Researcher: The target is a thioesterase domain-containing protein from unclassified Candidatus Aminicenantes.

Target sequence: MGTPVETEERVRYSETDQMGVAHNKSYLEWFEIGRTEFCRRKGIPYREIEAQGFYLVVVEAFCKYRKPLRYDQAFIIRVTLRDATSKKVVFDYEILTREDRSLVASGYTVHIATNARGEVSPLPAPVLDKISAE

Starting minibinder: GKERFVSIELIPHKGKNGEDLGAVVVFEYTEDGLERKLVVRLYSYEEAEKVFKELKDNAKNLQPPMEEMLEEWRSFVEFFFR

A model of the two together, with the target as the first chain:
Amino acid sequence: MGTPVETEERVRYSETDQMGVAHNKSYLEWFEIGRTEFCRRKGIPYREIEAQGFYLVVVEAFCKYRKPLRYDQAFIIRVTLRDATSKKVVFDYEILTREDRSLVASGYTVHIATNARGEVSPLPAPVLDKISAE
Amino acid sequence: GKERFVSIELIPHKGKNGEDLGAVVVFEYTEDGLERKLVVRLYSYEEAEKVFKELKDNAKNLQPPMEEMLEEWRSFVEFFFR
């Protein structure tokens, strides 16, 4: 497991229901923000992976919700690499309140490396090495 | 603890090459709504149907998903698993 990457956000109005509570799906979108920034900070942003013809396609997503977040509440997306092989990448996520870092939600996503045609296509070693970097 | 309910849905999805896929969504929640778990798994459509049927046949406290939830999951599957 490498060093976690943390990104700060605030809950947007469009991310909430009529009661001002964040939708369940919003957390999965925040996971996407987090893993995109994770790769960027490792020196291999998603756009560079894709420019080389490789795609990390999500095949499984999980979220456990413990506390609600409401419009304009500040939070932290904490992303850790659980596992990476040339064909499969797994990220772990924690959503923490900014104020006191209490755990709001946790989860994971499982990705398969594919080419533009959706066929399993192993990541090049330089890409995998950067994703896996400490 | 608290009484738990589950909603299970099969959402058809077209892969990049026009493959027939299916996302199986399982949403588990407590009666008070404070504890919730969501899992979404992508399969070939044939496999998704088998998994969906088995999950529904074995579920305890199965509840149909609310329409808002269903629209949320369809939108998510369409754009997140693209």

Modeller: All structures and effects on binding here are a prediction model's presumably reasonable guesses, not measurements.

Researcher: With R36F and V40K, would the binder hold the target more firmly?

Modeller: No, far less firmly than the start, as predicted. The binder shifts: F36 lies against target L28 and F62, losing arginine's hydrogen bonds to N24 and Y65. Position 40 loses its backbone bond to target A61, suggesting disrupted pairing between the two proteins' strands.

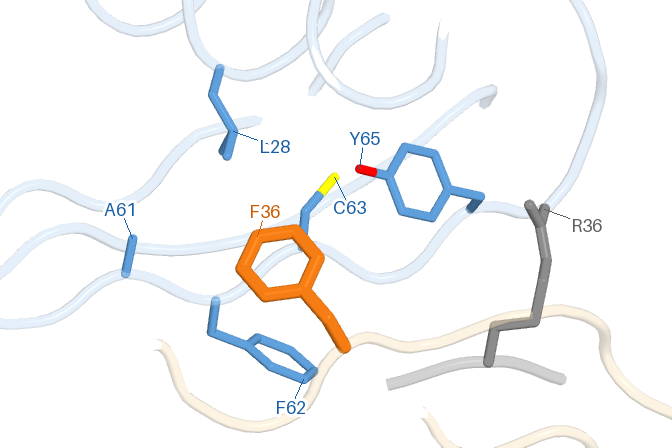
R36F (old side chain gray, new orange) near target L28, F62 and Y65 (blue). Each close-up shows one of several predicted models, with close polar atoms joined by dashes; a bond that most other predictions lack is treated as absent in the text.

Researcher: Does it bind better with N17L and E19R?

Modeller: No, it is predicted to match the start. Binder loop residue 17 loses its hydrogen bond to target R117's backbone, apparently a dispensable one, while position 19 stays peripheral.

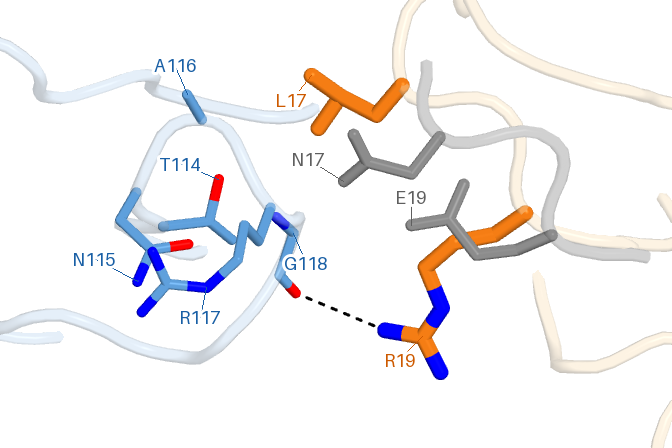
N17L and E19R near target R117 and G118.

Researcher: Which way does binding move with K37G and L38V?

Modeller: Neither way, in the prediction. Glycine gives up lysine's packing against target F62 and K64, but valine preserves the backbone bond to target C63 and contact with Y65. The start remains the running best.

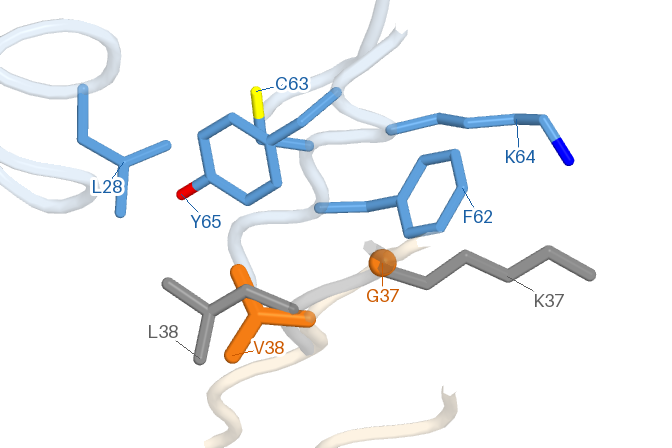
K37G and L38V near target F62 through Y65.

Researcher: Do V39F and V40I improve complementarity?

Modeller: Yes, predicted binding improves, making this the running best. Binder F39 rests against target E60 and F62, which valine only grazes, and I40 keeps the backbone bond to target A61. The ring's reach plausibly helps, though neither mutation is isolated.

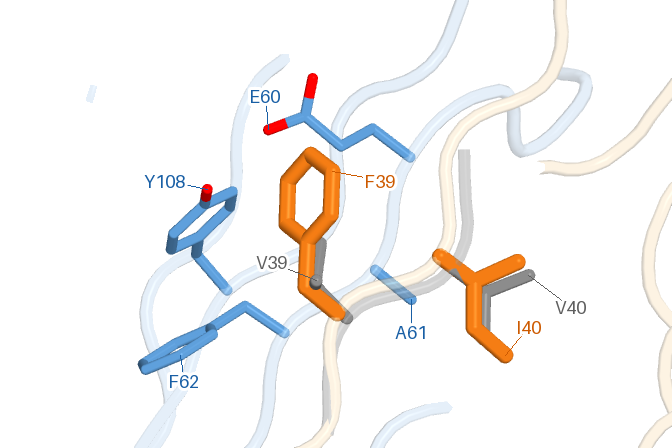
V39F and V40I near target E60, A61 and F62.

Researcher: What consequence do R36L and I40F have?

Modeller: Modelled binding becomes far weaker than the running best's. The backbone bond from binder position 36 moves from target Y65 to C63, and that from 40 moves from A61 to V59. The strand has slipped two residues.

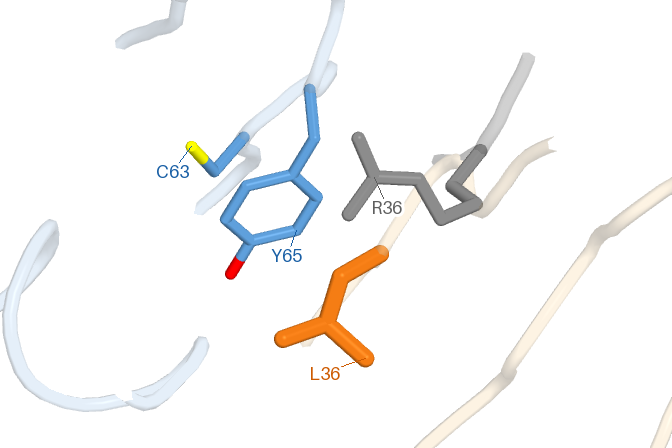
R36L near target C63 and Y65.

Researcher: Would R36D and F76S give a firmer hold?

Modeller: No, the expected hold is about the same. Aspartate loses the hydrogen bond to target N24 but stays paired with Y65. Serine largely releases target L28. Binder F80 now meets L28, and binder E35 forms a salt bridge with target K64, possibly compensating.

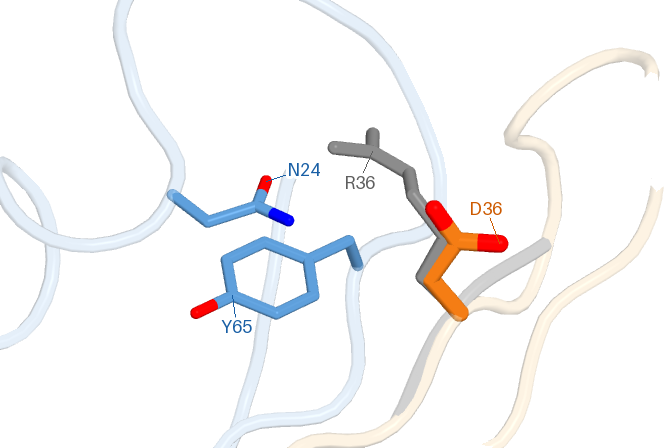
R36D near target N24 and Y65.

Researcher: Is binding better with K37D and F39H?

Modeller: Yes, it is predicted to be better, and both join the running best. Aspartate removes a positive charge beside target K64 and forms a salt bridge with R66. Histidine retains ring packing while adding hydrogen bonds to target E60 and Y108. Either could explain the gain.

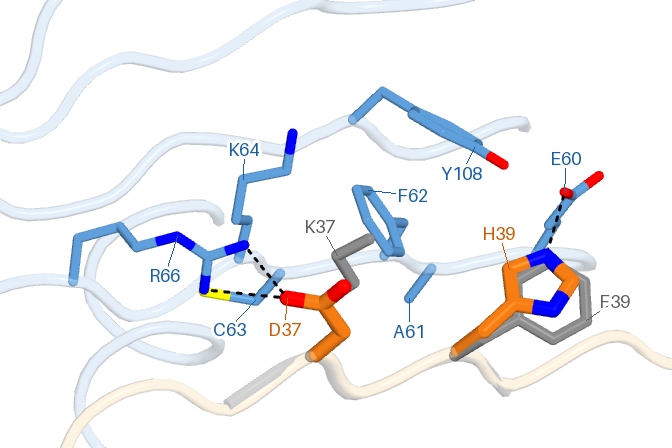
K37D and F39H near target E60, K64, R66 and Y108.

Researcher: In which direction do R36I and I40H take binding?

Modeller: Sharply downward in the prediction, with no reliable placement of the binder. The old residues pair with target Y65 and A61. Polar histidine may suit position 40 poorly, but there are no trustworthy new contacts to judge by.

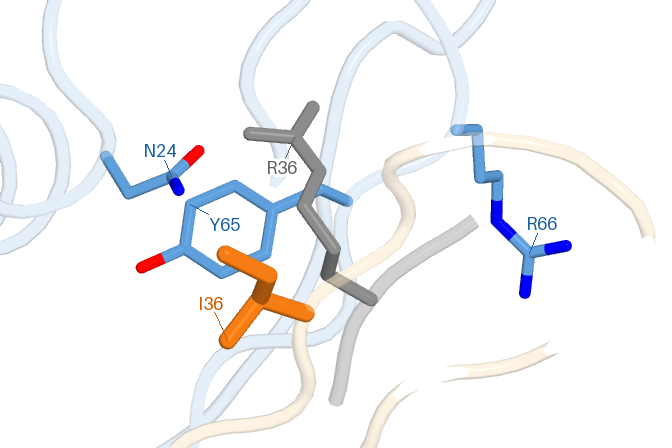
R36I near target N24, Y65 and R66.

Researcher: Do F27A and H39I improve the fit?

Modeller: No, computed binding worsens greatly. Isoleucine still touches target E60 and F62 but cannot make histidine's hydrogen bonds. Binder F27 hardly reaches the target, so any cost of shrinking it may arise within the binder's fold.

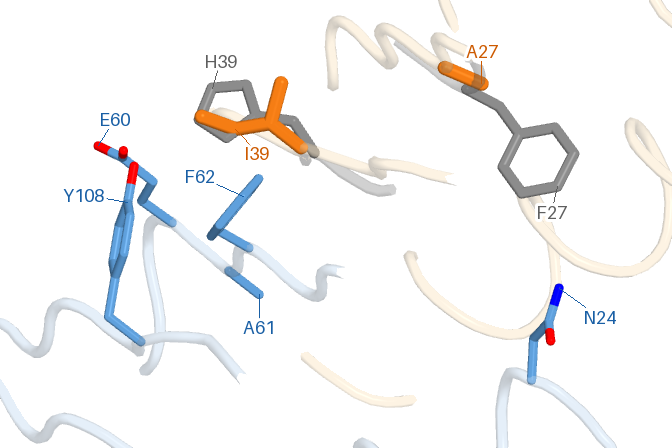
F27A and H39I with target N24, E60, F62 and Y108.

Researcher: What do I40S and F81I do to binding?

Modeller: It is predicted to become far weaker, and the binder's position is uncertain. In the running best, I40 pairs with target A61 and F81 covers target V58 through A61. Smaller side chains might leave this region underpacked.

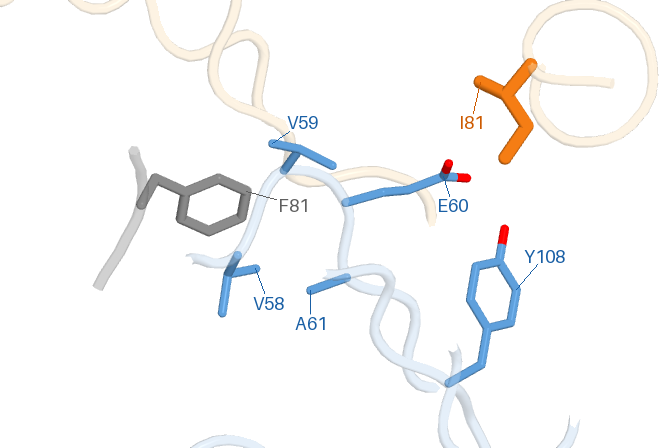
F81I overlaid on the earlier pose, near target V58 through A61.

Researcher: Would the binder grip more firmly with E35I and R41Q?

Modeller: No, less firmly, as modelled. Glutamine still touches target E60 but, being neutral, loses the salt bridge. Binder position 35 trades target R66 for N24 and Y65, while binder R36 loses its hydrogen bonds to N24 and R66.

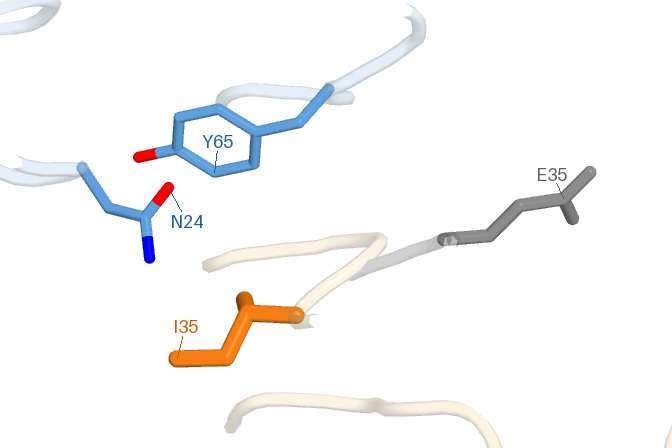
E35I near target N24 and Y65.

Researcher: Does the design bind better with K16W and L34A?

Modeller: No, predicted binding is about the same. Tryptophan adds packing against target Y55 and A116 through G118, while position 34 stays marginal. Extra contact at this loop brings no evident net benefit, and neither mutation is kept.

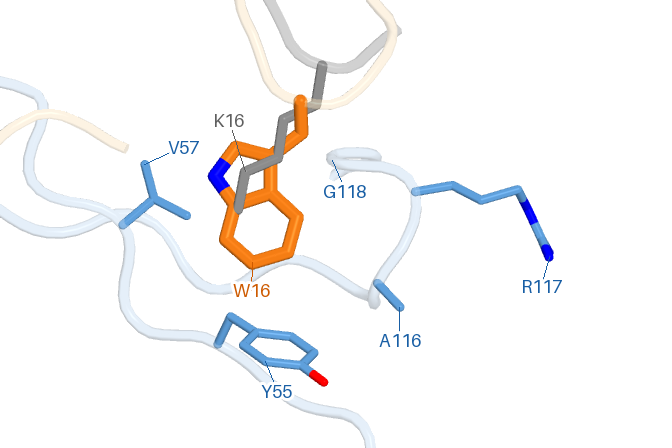
K16W near target Y55 and A116 through G118.

Researcher: Which way does binding go with K16A and R41Y?

Modeller: Downward, by prediction. Alanine loses only glancing contacts with a target loop. Tyrosine lies against target E60 without arginine's salt bridge, which seems the likelier cost.

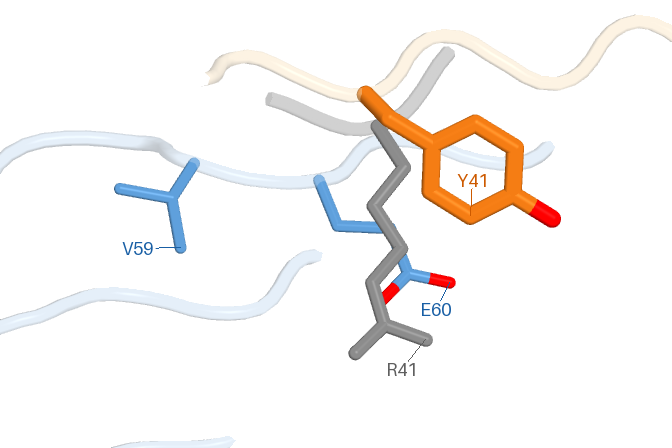
R41Y near target V59 and E60.

Researcher: Do L34V and F52Y make the surfaces more complementary?

Modeller: No, modelled binding worsens greatly, with no dependable arrangement of the complex. Binder L34 only brushes target Y65 and R66, and binder F52 has no consistent target contact, so the contacts don't explain this.

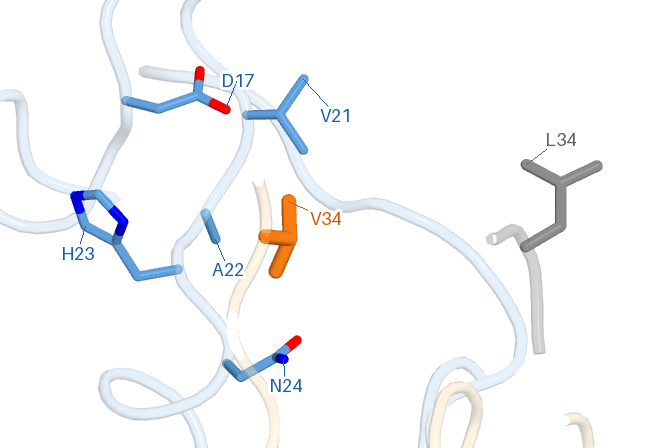
L34V overlaid on the earlier pose, with target D17 and V21 through N24.

Researcher: What follows from I40M and R41Y?

Modeller: Predicted binding becomes weaker. Methionine preserves the backbone bond to target A61, but target E60 loses both its salt bridge and its hydrogen bond from binder H39. Every design replacing R41 fares worse, suggesting its charge matters.

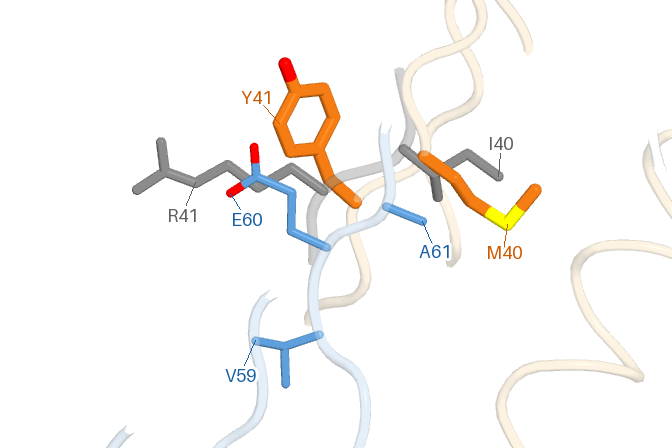
I40M and R41Y near target V59, E60 and A61.

Researcher: Would F27K and R82P tighten the hold?

Modeller: No, the expected hold is far looser, with no credible pose. Binder R82 makes a backbone bond with target V58, which proline, lacking an amide hydrogen, might disrupt. Lysine at 27 could instead unsettle the binder's fold.

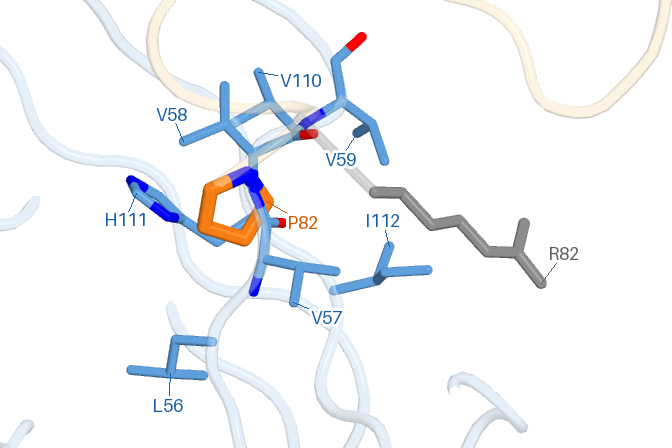
R82P overlaid on the earlier pose, near target V57, V58 and V59.

Researcher: Does it bind better with F76I and F80L?

Modeller: Yes, better in the prediction, and this becomes the running best. On the binder's second helix, I76 keeps contact with target L28 and adds K25, while position 80 moves from charged target E32 to nonpolar V58 and A61, plausibly a better hydrophobic match. Binder D37 also switches its salt bridge from target R66 to K64.

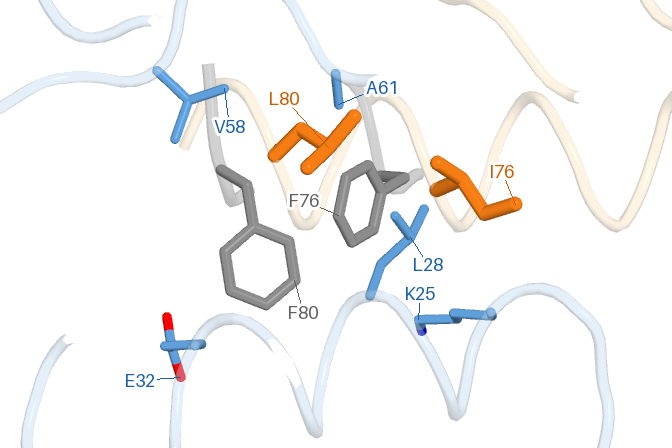
F76I and F80L near target K25, L28, E32, V58 and A61.

Researcher: Which design is best overall?

Modeller: The one carrying K37D, V39H, V40I, F76I and F80L, predicted to bind far better than the start.

Its sequence: GKERFVSIELIPHKGKNGEDLGAVVVFEYTEDGLERDLHIRLYSYEEAEKVFKELKDNAKNLQPPMEEMLEEWRSIVEFLFR

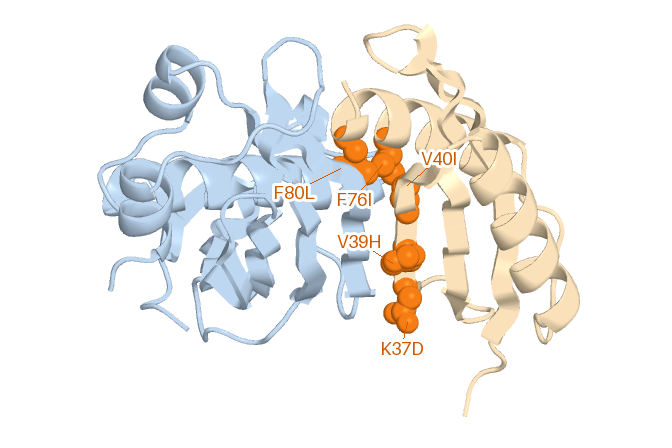
The final complex, with the target pale blue, the binder pale orange and side chains differing from the start as orange spheres.

Researcher: What does this target want from a binder?

Modeller: The predictions favor a strand whose residues 36, 38, 40 and 42 pair with the backbone of target Y65, C63, A61 and V59. Along it, they favor an acid at 37 near target K64, a hydrogen-bonding ring at 39 against target E60 and F62, valine or isoleucine at 40, and arginine at 41 opposite E60. On the helix, aliphatic side chains at 76 and 80 suit target L28, V58 and A61.

Because mutations come in pairs, these individual preferences are inferences. With that caution, the predictions argue against polar or aromatic residues at binder position 40, neutral ones at 41, proline at 82, and replacing binder F27 or F81.